# A nanobody against the acidic loops of SasA

A single loop aspartate, surrounded by both charged and nonpolar binder side chains, marked this site on SasA, a predicted cell-wall-anchored protein from Campylobacterales. The binder was a nanobody, numbered here sequentially. All structures and binding changes were computed, and none was measured in the lab.

Target sequence: MFENCQNFDQPLDEWDVSSVESMYGMFQHCEYFDQPLDDWDVSSVKDMFCMFDGCKRFNQPLNDWDTSSVENMGCMFRDCSSFNQPLDNWDTSNVAKMGQMFSGCSRFNQNIDRWRISKVREAHSMFSGCDSLARRSRWYPD

Starting nanobody: DVQLQASGGGSVQAGGSLRLSCVASQNIADFFRLGWYRQVPGSQRERVALILRRKIIYAGSVEGRFTISRDNAKNSIYLQMNNLKPEDSAVYYCRAKGKSAYWGQGTQVTVSS

Co-folded model of the target and the binder:
Amino acid sequence: MFENCQNFDQPLDEWDVSSVESMYGMFQHCEYFDQPLDDWDVSSVKDMFCMFDGCKRFNQPLNDWDTSSVENMGCMFRDCSSFNQPLDNWDTSNVAKMGQMFSGCSRFNQNIDRWRISKVREAHSMFSGCDSLARRSRWYPD
Amino acid sequence: DVQLQASGGGSVQAGGSLRLSCVASQNIADFFRLGWYRQVPGSQRERVALILRRKIIYAGSVEGRFTISRDNAKNSIYLQMNNLKPEDSAVYYCRAKGKSAYWGQGTQVTVSS
């Protein structure tokens, strides 16, 4: 867990995370965290719950991640008030939970209509506080 | 240390085709991320195409016109570029990422109208 967020002595994008299965809360409450992560091999990750919860400055590209093993994205970007990166390439076909995923993402305005949501069982408050979002995804209930 | 050698660039008229090649000094099966990037002067490098473990990704501007492929036996990555447009003119770079990232030297593609 990197909840302290201030003890990174090398670029994180060079880390080998290819065997990691859980990134649960990895950067939770790291208010100033904004390092590149787009080179990470996340293909083994199943759990991204609250991974960036409270990362108010985070706005790094993630669209090239292989998310195909992920089952939980709940609160993943909660209160990421600076976050506005494309995520339309993500494979969400195994995701069961998306509750509050973008809650408080006041700058988020990306089209995720292509996401597959057939396994999603929780999506409550997914876009609460997304003040810049022009319209909610077509698959999201009114 | 991994060496990547890119080739196949050149000049072509709009609507034409080119095939870029990138040969690696070691087995490319060891990399989880293989790709082509391009850069015009004064701009940042942009991702054109990637081969990941379980999918291939293209930039929207090239989808349907470009095809990335690999040949593990030849330790090579290719970019087939069809229906080229002047806006595709750039220096093209191959990249391989495993534990570390390695870049090839650029190869110039110039598309005239």

That aspartate was the target's D64, and the site also included its D38, D39, D41 and D66. Each trial changed the best binder so far, called the baseline. Below, replacements and CDR or framework residues belong to the binder, and their contact partners to the target.

## Around target D41 and the rim

In trial 1, making F32Y/R53L/R95I lowered predicted binding. F32 in CDR1 had rested against W40 and D41, while R53 in CDR2 and R95 in CDR3 had formed salt bridges with D41 and D39. The variant could not be placed confidently, perhaps because nonpolar side chains could not offset those negative charges.

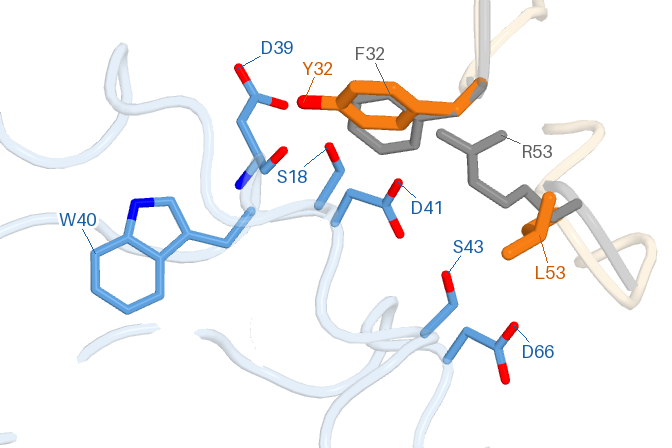
F32Y and R53L overlaid on the earlier pose near target D39, W40 and D41, with old side chains gray, new ones orange and target residues blue. These views use one predicted model apiece and draw its polar contacts as dashes; the text goes by what most predictions agree on, which may be fewer bonds.

Modeling suggested that with R53K/K55M/I57L, trial 2, the binder gained affinity. Within CDR2, K53 kept the salt bridge to D41. M55 gave up lysine's hydrogen bonds to the W65 and N89 backbone and lay against D66, while L57 touched N89 as well as D64. CDR1's R33 also gained a hydrogen bond to the D64 backbone. Better packing may have helped, though no replacement could be credited alone. This became the baseline.

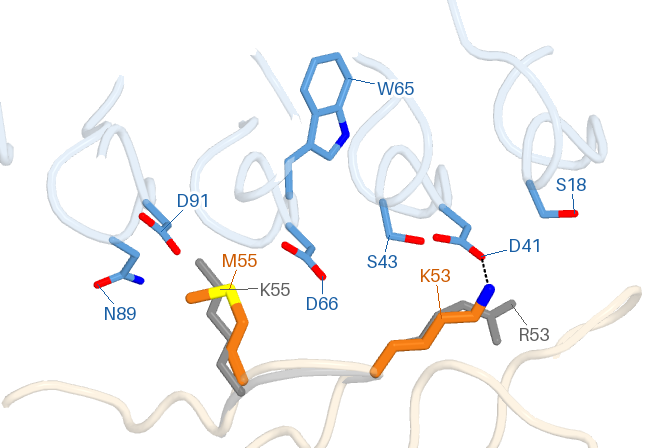
K55M and R53K with target D41, W65, D66 and N89.

Under I28V/A29S/K99R, trial 3, predicted affinity held about steady. CDR1 positions 28 and 29 had no lasting contact before or after. In CDR3, K99 had grazed E14, whereas R99 formed a salt bridge with D16, possibly too exposed to add much. The baseline stayed.

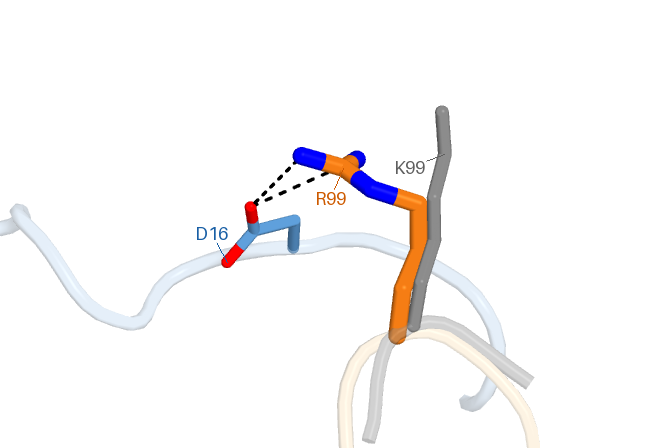
K99R with target D16.

## The loop from target D64 to S69

In predicted binding, L50N/M55Y/K97Y, trial 4, was a large step backward. CDR2's L50 and M55 had lain against D64 and D66, and CDR3's K97 against D39. No reliable pose emerged. Rigid rings may have fitted poorly where flexible chains had been, and a positive charge was lost.

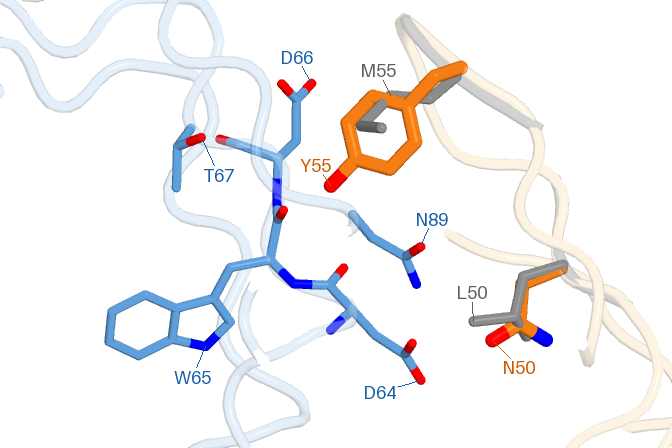
M55Y and L50N overlaid on the earlier pose near target D64, W65 and D66.

When the binder carried L50W/L52S/R54K, in trial 5, its predicted affinity fell sharply. In CDR2, L52 had only brushed D64, while R54 had hydrogen-bonded to S68, S69 and the S43 backbone. The new pose was uncertain. Lysine kept the charge, so crowding by tryptophan beside D64 was one plausible cause.

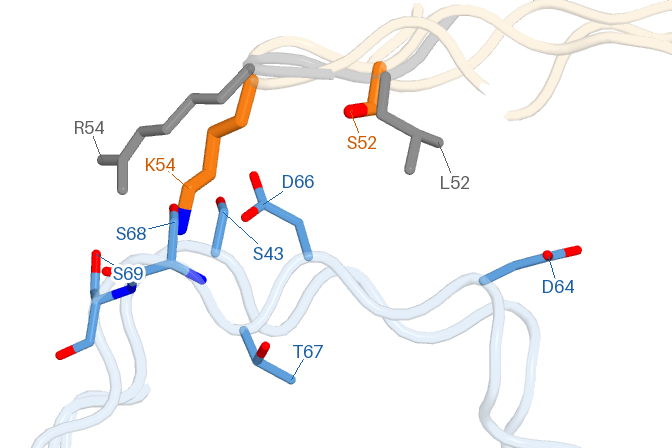
R54K and L52S overlaid on the earlier pose near target S43, D64, S68 and S69.

## Between target D39 and the serines

The sequence containing R33Y/R54L/K97V, trial 6, was predicted to bind far more loosely. R33 had tied two loops together, pairing with D39 and hydrogen-bonding to the backbone of D38 and D64. No dependable pose remained, plausibly because all three replacements removed positive charge facing an acidic surface.

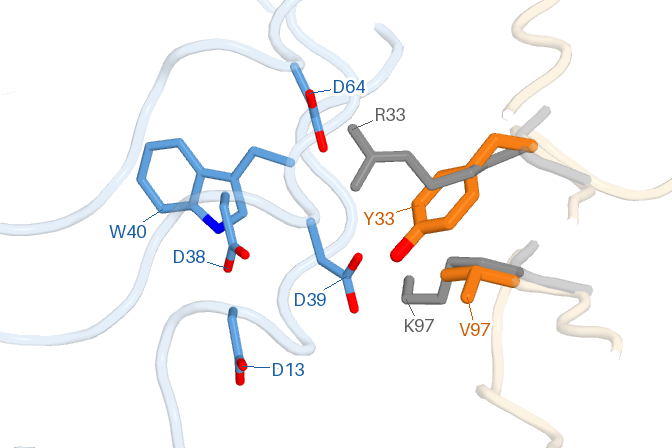
R33Y and K97V overlaid on the earlier pose near target D38, D39 and D64.

Making R33H/R54S/M55R in trial 7 sent predicted binding far down. The binding position became unclear. Histidine is mostly neutral and serine is short, so neither was likely to reproduce arginine's reach to D39 or the serines. A new arginine in place of M55, beside D66, did not rescue the combination.

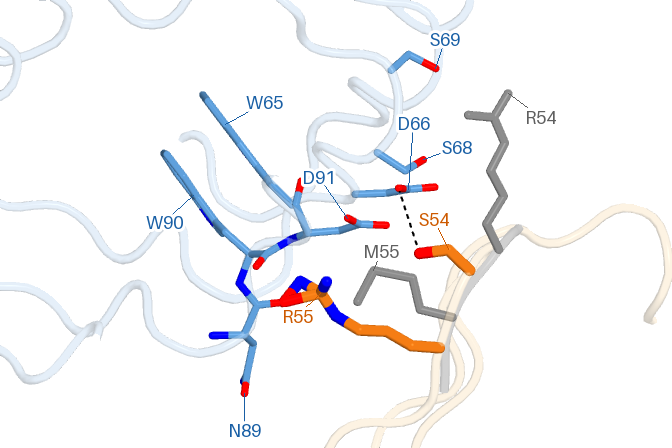
R54S and M55R with target D66, S68, S69 and N89.

Modeling suggested that with R33I/L50I/R54L, trial 8, the binder lost much of its affinity. Isoleucine preserved the nonpolar character of L50 beside D64, but the side chains replacing the arginines could donate no hydrogen bonds. That loss probably mattered more, although no trustworthy pose was available to check.

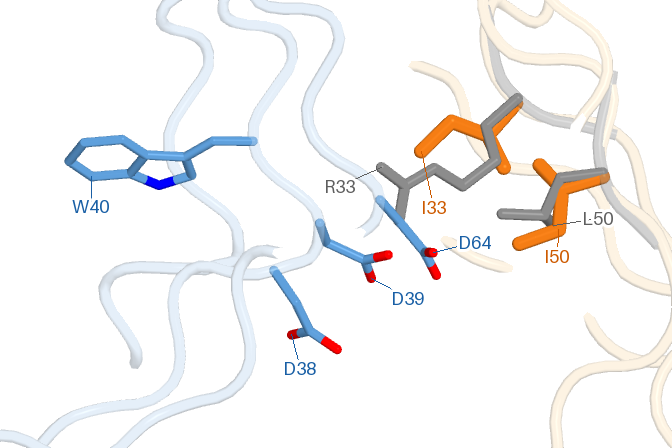
R33I and L50I overlaid on the earlier pose near target D38, D39 and D64.

Under R33A/L52I/R54L, trial 9, predicted affinity dropped steeply, and the pose was unresolved. L52I only reshaped a side chain at the margin of D64. With small alanine faring like the larger replacements at 33, missing arginine contacts at 33 and 54 seemed a likelier explanation than crowding.

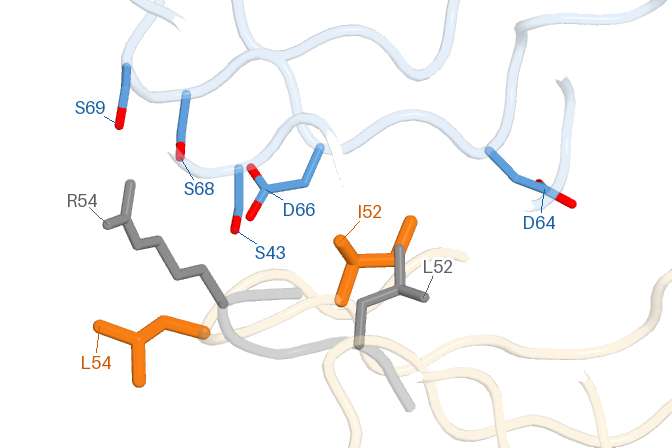
R54L and L52I with target S43, D64, S68 and S69.

## The flanks at target W40, D41 and N89

For predicted binding, F32N/R54I/L57R, trial 10, was a major setback. It removed the ring against W40, the hydrogen bonds to the serines and the leucine against D64 and N89. R33 remained, yet no credible pose formed, suggesting that it could not hold the interface alone.

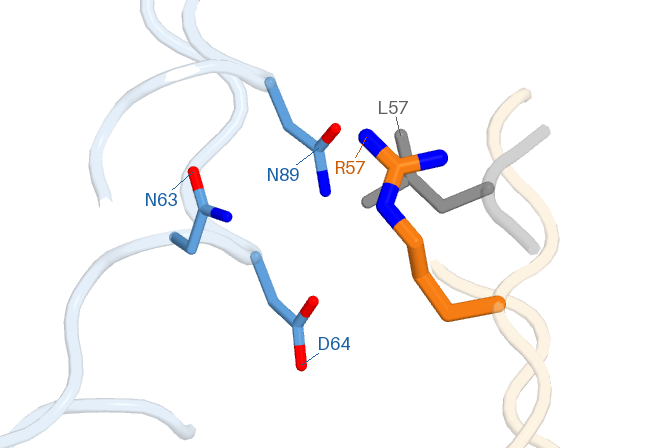
L57R with target N63, D64 and N89.

With the binder carrying R33Y/K53H/K97Y, in trial 11, predicted affinity fell a long way. R54 remained, but rings replaced basic side chains facing D39 and D41. The binder had no convincing placement, consistent with those aspartates needing positive partners.

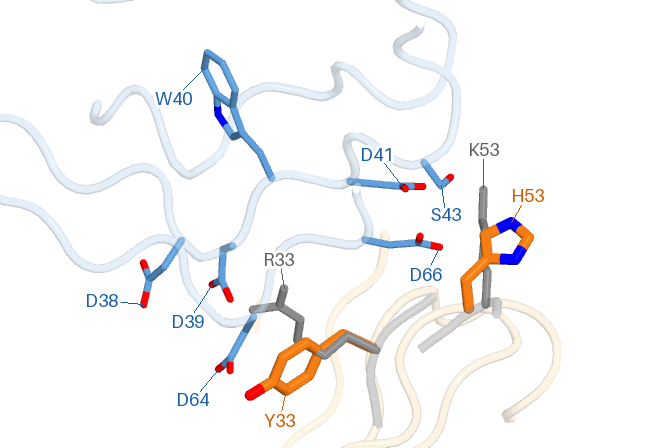
K53H and R33Y overlaid on the earlier pose near target D38, D39 and D41.

## CDR2 and the edge at target E14

The sequence containing K53R/R54K/L57I, trial 12, was predicted to bind about as tightly as the baseline, which was retained. R53 kept the D41 salt bridge and added a hydrogen bond to S43. K54 lost arginine's bond to S43 but hydrogen-bonded to S69, leaned on S68 and made a backbone hydrogen bond with D66. I57 still touched D64 and N89, and L52 now met D66. Preserving charge apparently allowed contacts to be redistributed, which cast suspicion on L50W or L52S in trial 5.

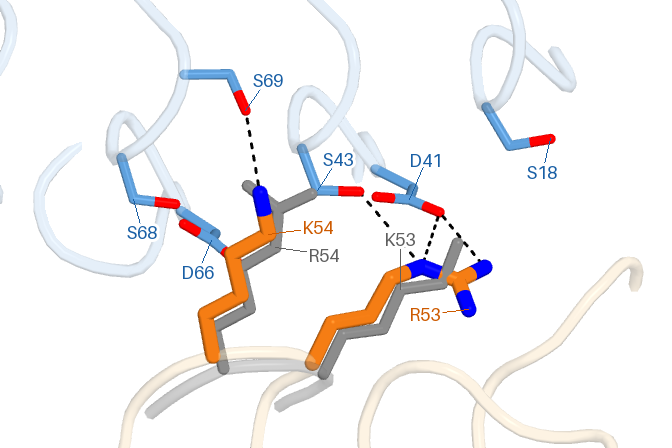
R54K and K53R with target D41, S43, D66, S68 and S69.

Making I28V/L52G/K99R in trial 13 raised predicted binding greatly. V28 and G52 had no persistent contacts, and R99 only skimmed E14 and D16. Nearby, however, K53 gained a hydrogen bond to S43, M55 reached W65, and R54 formed a salt bridge with D66, as it had in the starting design. Since I28V and K99R had changed little in trial 3, L52G was the likeliest contributor, though it was never tested alone. Glycine's flexibility may have let CDR2 settle against the target. This became the baseline.

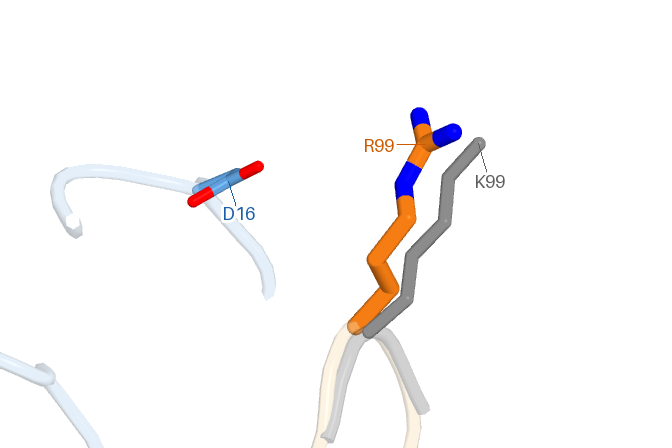
K99R with target D16.

Modeling suggested that with K53N/L57H/R99Y, trial 14, the binder lost a great deal of affinity. Neutral asparagine could not preserve K53's salt bridge to D41, and histidine put a polar ring where leucine had met D64 and N89. R99 had been peripheral, making the other two replacements stronger suspects, but no firm pose emerged.

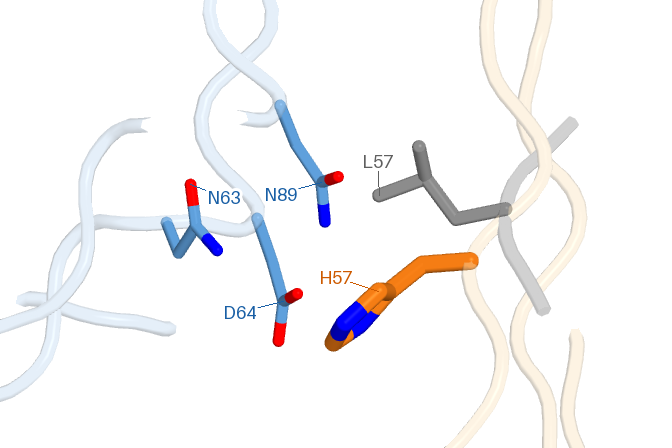
L57H with target N63, D64 and N89.

## The patches at target D39 and D66

Under F32I/R95L/K97H, trial 15, predicted affinity plunged, leaving no well-defined pose. Isoleucine lacked the flat face that F32 had offered W40, and D39 lost both its salt bridge with R95 and its contact with K97. As in trial 1, positions 32 and 95 changed together, so their roles could not be separated.

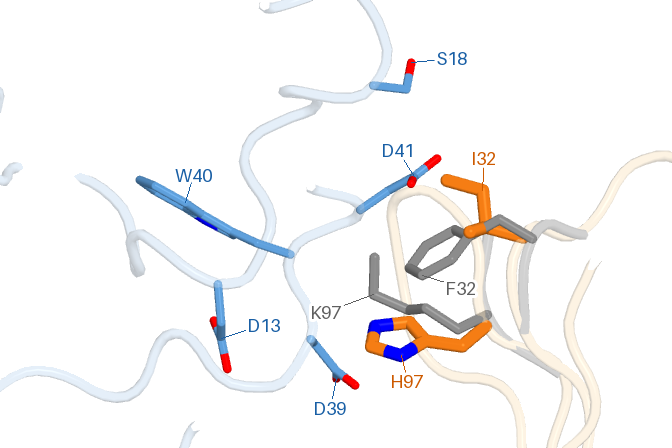
F32I and K97H overlaid on the earlier pose near target D39, W40 and D41.

In predicted binding, F32L/R54Y/M55V, trial 16, fell far behind the baseline. Tyrosine could not replace R54's salt bridge to D66, valine had less reach than M55 toward W65, and leucine removed the ring beside W40. Any of these might have contributed, and the pose was too doubtful to say which.

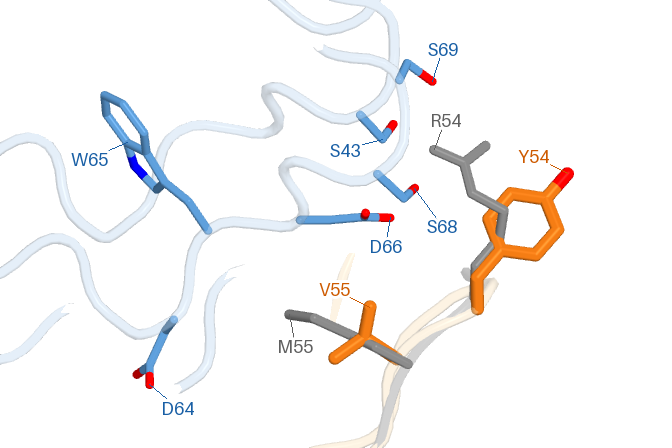
R54Y and M55V overlaid on the earlier pose near target W65, D66, S68 and S69.

When the binder carried R54S/M55R/R99Y, in trial 17, its predicted affinity fell heavily, although a pose survived. S54 hydrogen-bonded to D66 but lost the salt bridge and the bonds to S43, S68 and S69. R55 traded methionine's packing for hydrogen bonds to the W65 and N89 backbone, as the original lysine had made, and Y99 just grazed E14. The shrunken network at 54 was the most plausible cause.

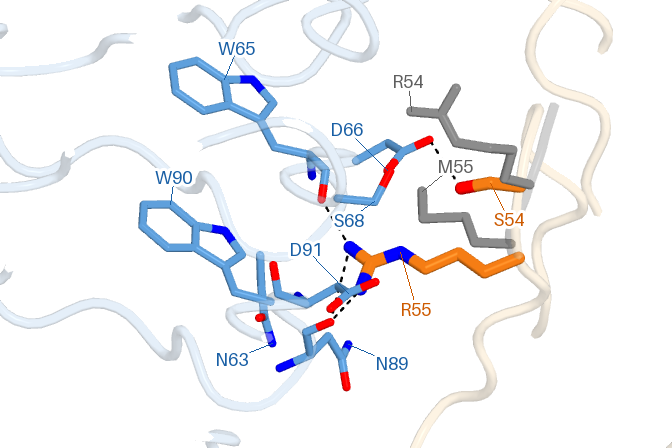
M55R and R54S with target W65, D66, S68 and N89.

## The whole interface

The best design came from trial 13 and carried I28V/L52G/R53K/K55M/I57L/K99R. It was predicted to bind far better than the starting nanobody, with moderate confidence in its interface.

Final nanobody: DVQLQASGGGSVQAGGSLRLSCVASQNVADFFRLGWYRQVPGSQRERVALIGKRMILYAGSVEGRFTISRDNAKNSIYLQMNNLKPEDSAVYYCRAKGRSAYWGQGTQVTVSS

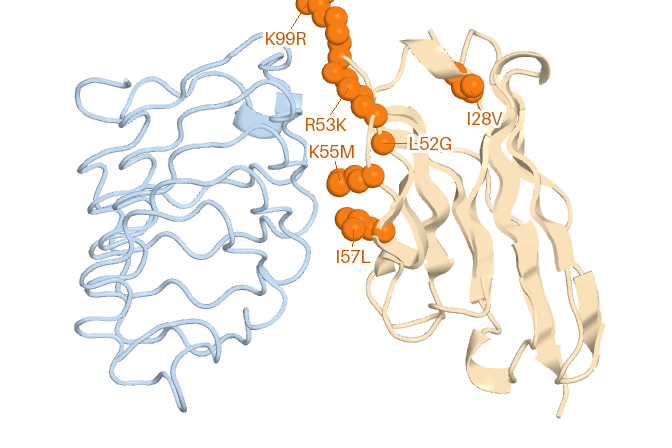
The final complex, with the target pale blue, the binder pale orange and the side chains that differ from the start as orange spheres.

The predictions favored long, positive side chains facing the target's aspartates: R33 and R95 at D39, lysine or arginine at 53 for D41, and R54 for D66 and the serines, with lysine tolerated there in one combination. Framework R47 paired with D64 but was never varied.

Around these charges, the favored design packed F32 against W40, L50 and L57 against D64, M55 against W65 and D66, and K97 against D39. It had glycine at 52, while positions 28, 29 and 99 appeared to contribute little directly.

The main thing to avoid was losing positive charge at 33, 53, 54 or 95, since every variant that did so had lower predicted binding. Aromatic rings at 50, 55, 57 or 97 also appeared only in poorer designs. Because replacements always came in groups, these preferences were firmer as a pattern than for any single position.